A glutamine near the end of a helix sits at the heart of this site, surrounded by lysines and arginines. It belongs to the target, a bacterial DNA-binding helix-turn-helix (HTH) domain-containing protein, and the binder is an antibody Fv. All structures and binding outcomes here are computed predictions, not measurements.

Target sequence: MVRELRGVIRAMARSSDRPREERRPSLREIAGRAAAEAERQAIRLALQATRGNKSEAARLLRVDYKTLHVKIKQFGISAEQFRQS

Starting design: VH: QVQLVQSGAEVKKPGASVKVSCKASGYTLTDYNINWVRQAPRQGLEWMGMINPETGDTRYAQKFKDRVTMTRDTSTSTVYMELSSLRSEDTAVYYCARYWFDSETGDLYAYWGQGTLVTVSS VL: DIVMTQTPLSLSVTPGQPASISCRSSESSDNIDNPFAVYWYLHKPGQPPQLLIYLESNRASGVPDRFSGSGSGTDFTLKISRVEAEDVGVYYCMQDSEDSNTFGGGTKVEIK

Structure prediction before any mutation:
């Protein structure tokens, strides 16, 4: 059984396309990805509502400004895009 | 597991260009900014710029603005940094990096490539 | 561009003794037009830089509690309460603004 399972895992890994054999996401990883997507969406909506004002967006999201700063840079979101009129 | 794997060491002559690659795995490249930092023996650490791999948007440090170009290829999960008009002062180890803030734990993680030595000699 | 000036250039510290590294910025971190956060890194030869402190005072994951950061405005400090042999390397402050990052010149810490 262990040898057969190892063989299947190697065959899946040799496939040049996804997925990776041992890379199935855990429940924690699934939840983390969903949280990141929700955060990214919430930040975009807050920046849209505040027309790119990061201080006001942080207030709307109930986070401190520097935490929002880190998240915006982490996700590569441009506050400038929301200031345009 | 998040990994950033960079291209191998290069030796260049003054005036040439170098293009360093950084391949992301264990996450979706387009979800996070990628930063480029170099370490030169005399200059220490220098931030060169960053790229948003989703949009291709870049910001460059003023020192490198006229010589650096950052690009990406989302189909291969790879970002590139090209530095032109090389001079001896550009001899350094070049790193790609990203970070991730876990808002549940309050922890900040930094993920670095292994570094690429670029040597510029006449 | 925001300039980060570190002092001292080097420290030679007896094991178990404290160390303190200063970083001064050319602009205030609270400047409403271009606010920034301050990070601290340790760089050891042959390794990528290691993030120690982010947002002035928060330890990164896995960083021992002997490291602490503080500061606001233009003055920022990294303290090591008890220097150990593994703490040898070059320490850098870095500003993290919307448009750019700038490292300080570095502080080399050695054990004497």
């Amino acid at each position: 059984m262990v040898r057969e399972l190892r063989g299947v895992i190697r065959a899946m890994a040799r496939s040049s396309d996804r997925p990776r054999e041992e890379r199935r996401p855990s429940l924690r990883e699934i939840a983390g990805r969903a949280a990141a997507e929700a955060e990214r969406q919430a930040i975009r909506l807050a920046l849209q509502a505040t027309r790119g004002n990061k201080s006001e967006a942080a207030r709307l999201l109930r986070v401190d400004y520097k935490t929002l700063h880190v998240k915006i840079k982490q996700f590569g979101i441009s506050a400038e895009q929301f200031r345009q009129s | 597991q998040v990994q950033l794997v960079q291209s191998g060491a290069e030796v260049k002559k003054p005036g040439a260009s170098v293009k360093v690659s950084c391949k992301a795995s264990g996450y979706t490249l387009t979800d996070y900014n990628i930063n480029w930092v170099r370490q030169a023996p005399r200059q220490g650490l220098e931030w060169m710029g960053m790229i948003n791999p989703e949009t291709g948007d870049t910001r460059y440090a003023q020192k490198f603005k006229d010589r650096v170009t950052m690009t990406r290829d989302t189909s291969t999960s790879t970002v590139y940094m090209e530095l032109s008009s090389l001079r001896s002062e550009d001899t350094a180890v070049y790193y790609c990096a990203r970070y991730w803030f876990d808002s549940e734990t309050g922890d900040l993680y930094a993920y670095w490539g292994q570094g690429t030595l670029v040597t510029v000699s006449s | 561009d925001i300039v980060m000036t570190q002092t001292p250039l080097s420290l030679s510290v007896t094991p178990g003794q404290p160390a303190s590294i200063s970083c001064r910025s050319s602009e205030s971190s609270d400047n409403i037009d271009n606010p920034f956060a301050v990070y601290w890194y340790l760089h050891k030869p042959g390794q990528p830089p290691q993030l120690l402190i982010y947002l002035e005072s928060n330890r990164a994951s896995g960083v021992p509690d002997r490291f602490s950061g503080s500061g606001s405005g233009t003055d920022f400090t990294l303290k090591i309460s008890r220097v150990e042999a593994e703490d040898v390397g070059v320490y850098y402050c870095m500003q993290d603004s919307e448009d750019s990052n700038t490292f300080g010149g570095g502080t080399k810490v050695e054990i004497k």

Binder residues carry H: or L: for the heavy or light chain, target residues have no prefix, and numbering runs sequentially along each chain. The glutamine is Gln74. Each design modifies the incumbent, the best design so far, and its mutations carry forward only if it takes over.

The first design combines H:W100Y and H:F101Y in CDR-H3. H:Trp100 grazes Gln74, while H:Phe101 lies against Thr67, Val70 and Lys71, its backbone hydrogen-bonding to Lys71 and Gln74. Predicted binding improves, and this becomes the incumbent. The tyrosines preserve those contacts, and H:Tyr101 adds a hydrogen bond to Thr67. That may help, but the bond comes and goes in later models, and neither mutation is tested alone.

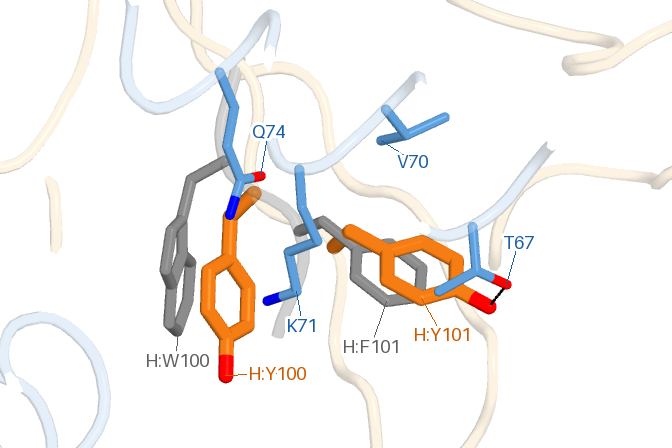
H:W100Y and H:F101Y beside Thr67, Val70, Lys71 and Gln74, with old side chains gray, new ones orange and target residues blue. These views use one predicted model apiece and draw its polar contacts as dashes; the text goes by what most predictions agree on, which may be fewer bonds.

H:N33A shortens a CDR-H1 asparagine that touches Gly76 and hydrogen-bonds to the backbones of Lys73 and Gln74. The target is predicted to find this a far tighter partner, and it takes over. Alanine keeps only the backbone bond to Gln74, while H:Met50 moves from Lys73 to Gly76 and H:Glu54 gains a salt bridge to Arg40. A small side chain probably lets the surfaces settle together.

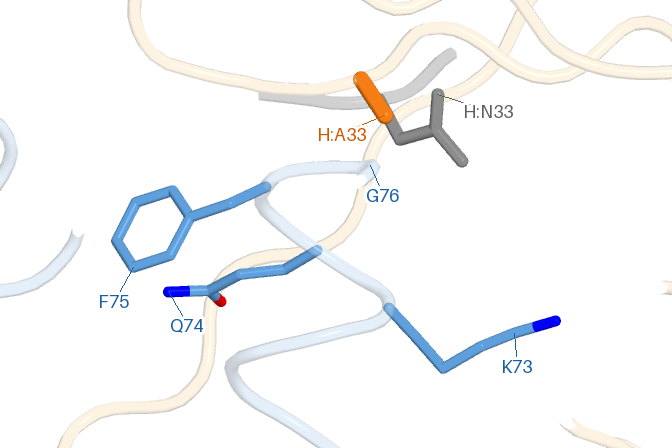
H:N33A beside Lys73, Gln74, Phe75 and Gly76.

H:N52W and H:Y101R replace a CDR-H2 asparagine bonded to the backbones of Phe75 and Gly76, and the ring covering Thr67, Val70 and Lys71. The variant is predicted to perform far worse than the incumbent. The pose shifts, tryptophan bonds to the Lys73 backbone instead, and arginine loses Val70 and Gln74. Either tryptophan's bulk or a positive charge near Lys71 could be responsible.

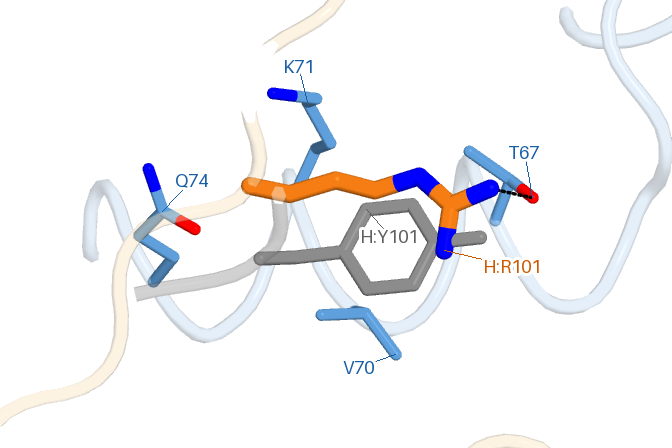
H:Y101R beside Thr67, Val70, Lys71 and Gln74.

Next come H:Y32E and L:N101T. H:Tyr32 in CDR-H1 rests against Gln74 and Phe75, while L:Asn101 in CDR-L3 skims Lys73. Modelled binding suffers badly. Threonine stays marginal, but glutamate loses Phe75, so the missing aromatic ring is the likelier cause.

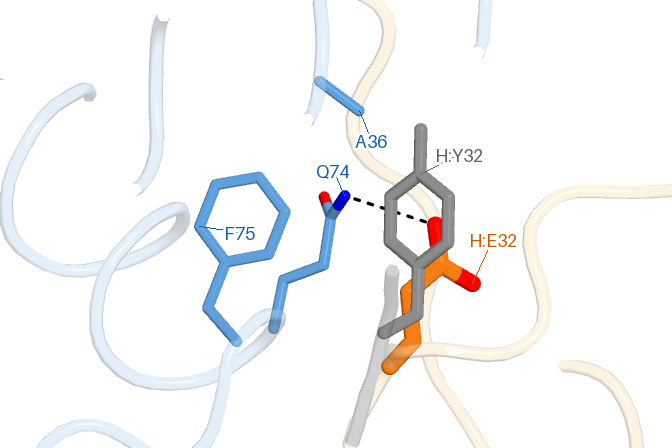
H:Y32E beside Ala36, Gln74 and Phe75.

H:D57L replaces a CDR-H2 aspartate bonded to Gln81, and H:Y109I a CDR-H3 tyrosine without lasting target contact. The target should find this an essentially unchanged partner, by prediction. Leucine only brushes Gly76, Ser78 and Gln81, and isoleucine stays uninvolved, suggesting that the hydrogen bond is dispensable.

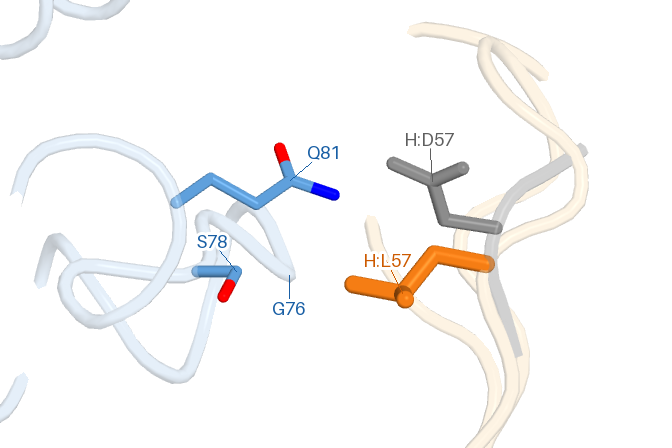
H:D57L beside Gly76, Ser78 and Gln81.

L:S97R alters a CDR-L3 serine whose backbone bonds to Lys73. Its computed performance is on par with the incumbent's. Arginine finds no stable partner and L:Glu98 loses its salt bridge to Arg83, but H:Tyr99 and L:Tyr39 now meet Lys73, perhaps compensating.

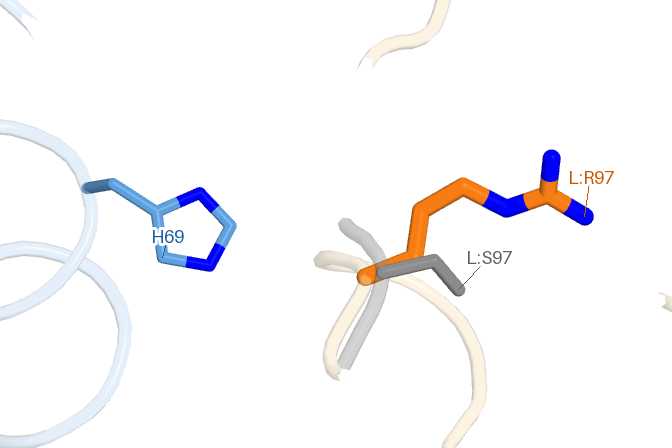
L:S97R shown with His69.

H:T28Y and L:A37F enlarge a CDR-H1 threonine lying against Arg33 and a CDR-L1 alanine that scarcely reaches His69. Predicted binding improves, and both mutations carry forward. Tyrosine still meets Arg33, while phenylalanine spreads across Tyr65, Lys66 and His69. That added surface is a plausible explanation, though the pairing leaves the credit uncertain.

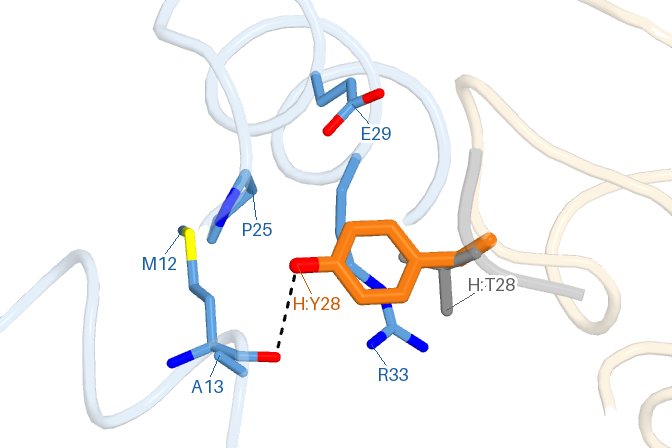
H:T28Y shown with Pro25, Glu29 and Arg33.

H:Y28T removes the ring against Arg33, and L:S100T alters a CDR-L3 serine at the fringe of Lys73. The target is expected to hold this partner about as tightly. H:Thr28 touches and hydrogen-bonds to Arg33, while L:Thr100 remains peripheral. The ring at H:28 therefore seems unnecessary.

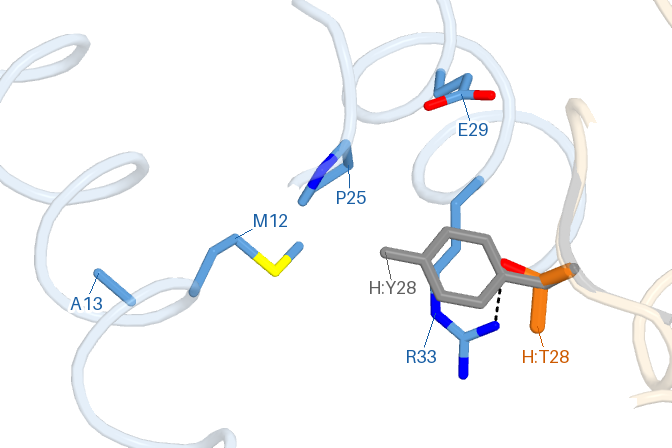
H:Y28T shown with Pro25, Glu29 and Arg33.

H:Y27W and H:Y28R change neighbouring CDR-H1 tyrosines, one grazing Glu29 and the other resting on Arg33. In the models, the variant matches the incumbent. Tryptophan makes only glancing contact. Arginine forms a salt bridge with Glu37 but sits near Arg40, and H:Asp31 loses its bridge to Arg33, so the electrostatic changes may cancel.

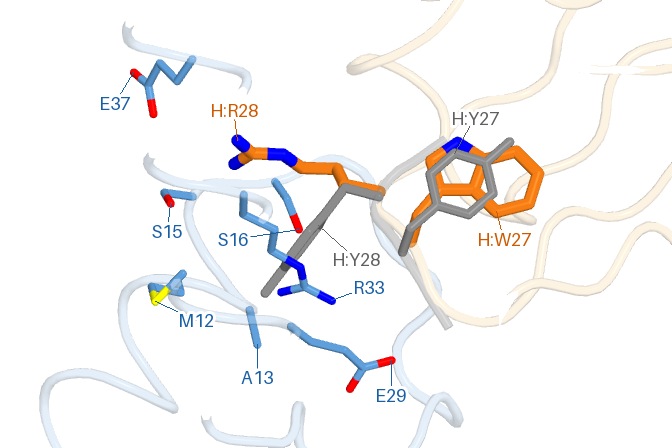
H:Y27W and H:Y28R shown with Glu29, Arg33 and Glu37.

H:A33I puts a branched side chain where alanine makes just a backbone bond to Gln74. Predicted binding suffers, so alanine stays. Isoleucine keeps that bond and adds packing against Lys73 and Gln74, but H:Met50 leaves Gly76 and L:Asp96 loses a hydrogen bond to His69. Since polar asparagine and nonpolar isoleucine both trail alanine, size appears to matter more here than extra contacts.

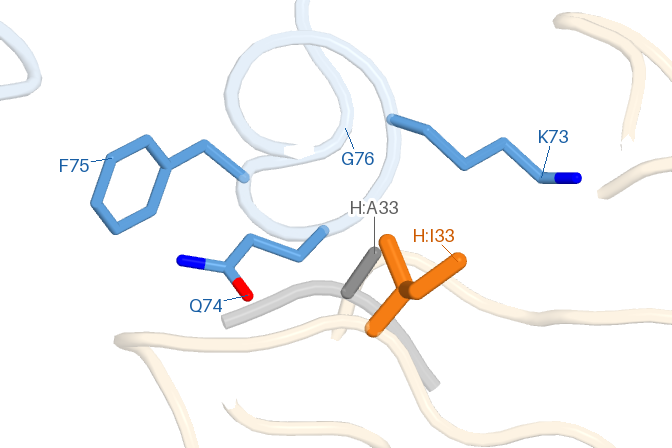
H:A33I beside Lys73, Gln74, Phe75 and Gly76.

L:S100T now appears alone, at the serine skimming Lys73. The target is predicted to find it neither tighter nor looser. Threonine's backbone bonds to Lys73, apparently adding little to a lysine that already has several partners.

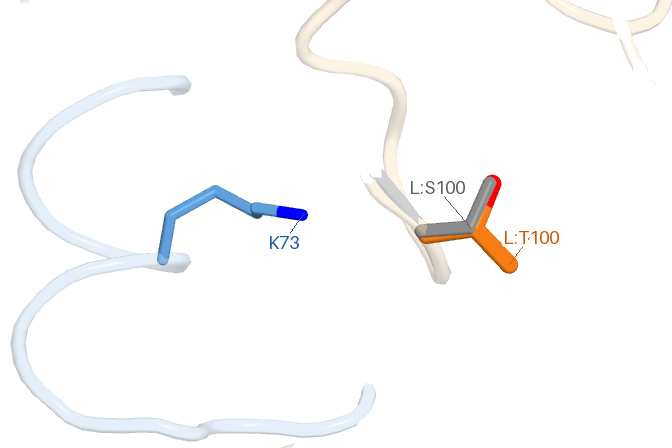
L:S100T beside Lys73.

H:E54Q neutralizes the CDR-H2 glutamate bridging Arg40 and Arg44, while L:F37L replaces the ring spanning Tyr65, Lys66 and His69. Computed performance stays level with the incumbent's. Glutamine touches Arg40 without either salt bridge, and leucine retains Lys66 and His69. Exposed salt bridges often contribute little because water competes for the charges, and leucine may cover enough of its patch.

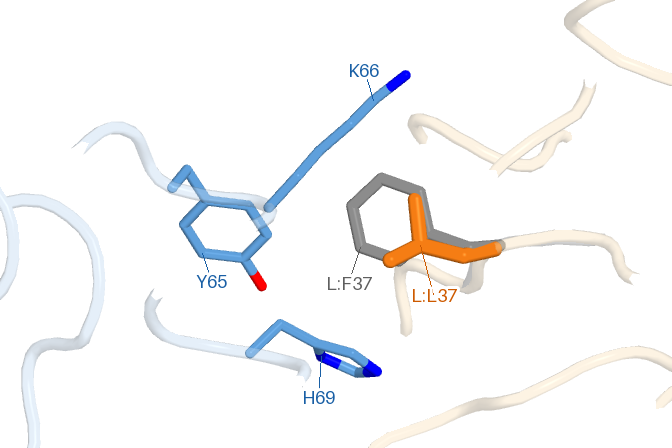
L:F37L beside Tyr65, Lys66 and His69.

L:L55W enlarges a CDR-L2 leucine against Lys66 and Val70. It comes with L:D96T, at a CDR-L3 aspartate that hydrogen-bonds to His69 and pairs with Lys73. Modelled binding is essentially unaffected. Tryptophan reaches the same residues as leucine, and threonine keeps only the backbone bond to His69. A new bond from L:Asn101 to Lys73 may offset the lost charge.

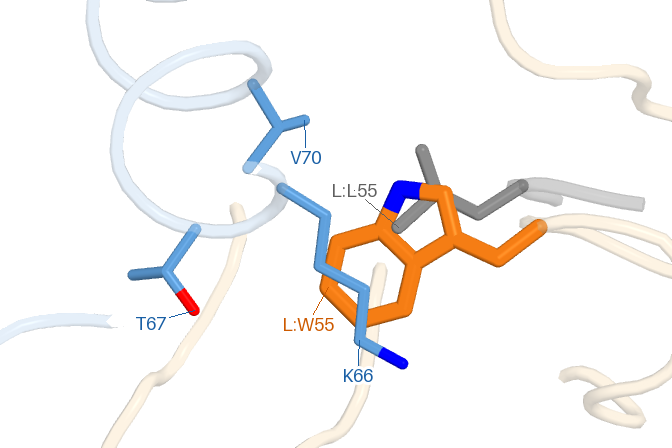
L:L55W beside Lys66, Thr67 and Val70.

H:Y28D and H:Y32Q remove two rings, one on Arg33 and one on Gln74 and Phe75. The target is predicted to find this a looser partner. Aspartate makes no lasting contact, and glutamine loses Phe75, just as glutamate did. This again suggests that the H:32 ring matters, although H:Asp28 may share the cost.

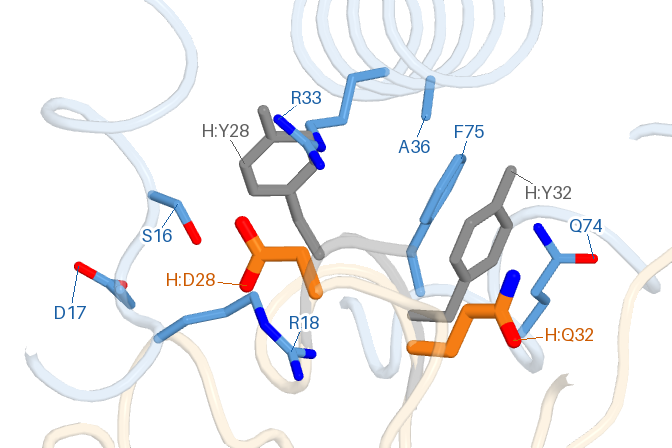
H:Y28D and H:Y32Q shown with Arg33, Ala36, Gln74 and Phe75.

L:D99G and L:S100T alter adjacent CDR-L3 residues that only brush Lys73. The variant is predicted to perform much like the incumbent. Both replacements remain marginal, while L:Glu98 loses its bridge to Lys54 but escapes the negative charge of Glu80, possibly an even trade.

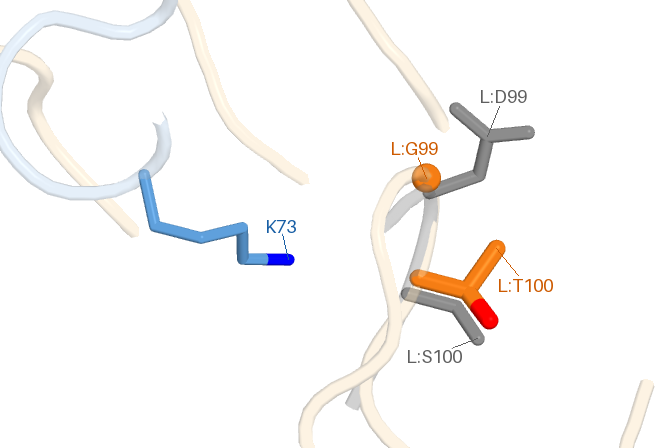
L:D99G and L:S100T beside Lys73.

H:S103W places a large ring in CDR-H3, where serine lightly touches Glu39 and Lys71. Computed binding hardly changes. Tryptophan lies against Val63 and Thr67, and the contacts do not explain why this brings no gain.

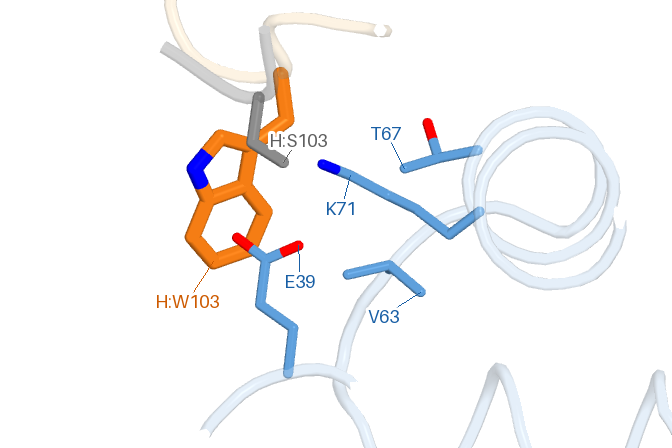
H:S103W shown with Glu39, Val63, Thr67 and Lys71.

H:R59V shortens a CDR-H2 arginine that hydrogen-bonds to Ser78. The target is expected to find it an equivalent partner. Valine has no sustained contact, so this outlying bond probably contributes little.

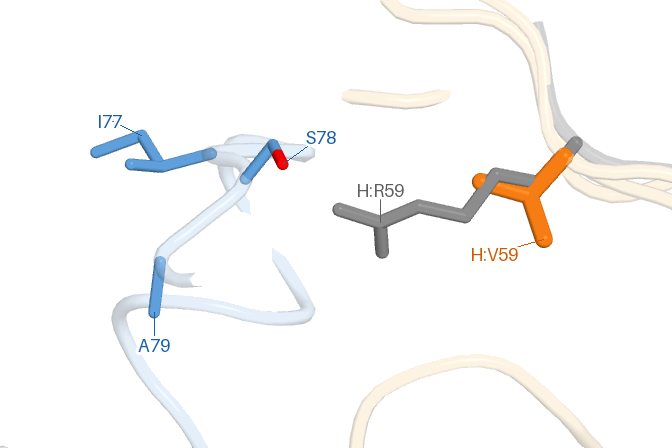
H:R59V shown with Ile77, Ser78 and Ala79.

H:Y28T again replaces the ring on Arg33, now with H:D107Q at a CDR-H3 aspartate that does not engage the target. Predicted performance is on par with the incumbent's. The pose shifts, but threonine again touches and bonds to Arg33, and glutamine stays uninvolved. Threonine seems an adequate substitute here.

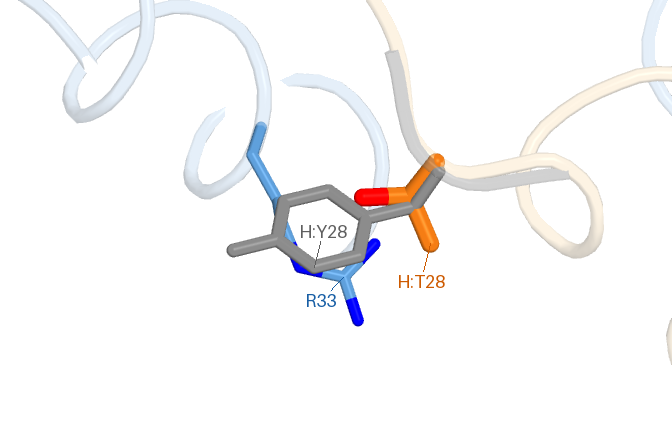
H:Y28T beside Arg33, with the old binder laid onto the new pose.

The best design overall carries H:T28Y, H:N33A, H:W100Y, H:F101Y and L:A37F. It is predicted to bind far better than the start, and its interface is modelled with confidence.

Its sequence: VH: QVQLVQSGAEVKKPGASVKVSCKASGYYLTDYAINWVRQAPRQGLEWMGMINPETGDTRYAQKFKDRVTMTRDTSTSTVYMELSSLRSEDTAVYYCARYYYDSETGDLYAYWGQGTLVTVSS VL: DIVMTQTPLSLSVTPGQPASISCRSSESSDNIDNPFFVYWYLHKPGQPPQLLIYLESNRASGVPDRFSGSGSGTDFTLKISRVEAEDVGVYYCMQDSEDSNTFGGGTKVEIK

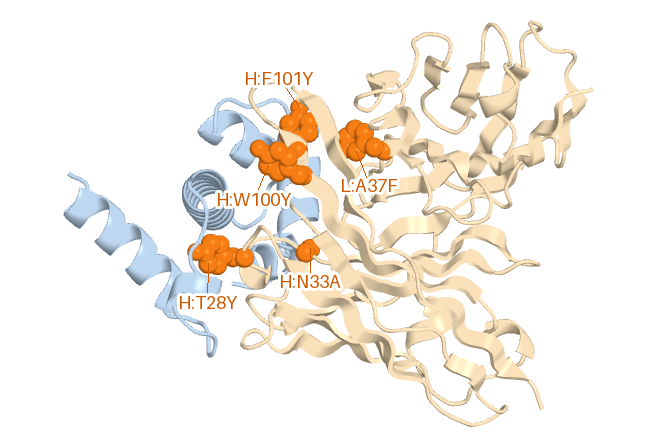
The whole final complex, with the target pale blue, the binder pale orange and side chains that differ from the start as orange spheres.

The predictions favor a binder that fits closely along the target from Tyr65 to Gly76. The clearest preference is for a small residue, alanine, at H:33, where the backbone bonds to Gln74. Paired mutations give less certain support for tyrosine at H:32 against Phe75, an aromatic ring at H:101 over Thr67, Val70 and Lys71, a compact hydrogen-bonding residue at H:52, and a sizeable hydrophobic residue such as phenylalanine or leucine at L:37.

Around this core, acidic residues at H:31, H:54, L:96 and L:98 meet the target's positive charges, though several of their salt bridges can go without predicted cost. Extra bulk at L:55 or H:103 brings no computed benefit. The predictions advise against enlarging H:33 and, more tentatively, against crowding H:52 or trading the rings at H:32 and H:101 for flexible polar or charged side chains.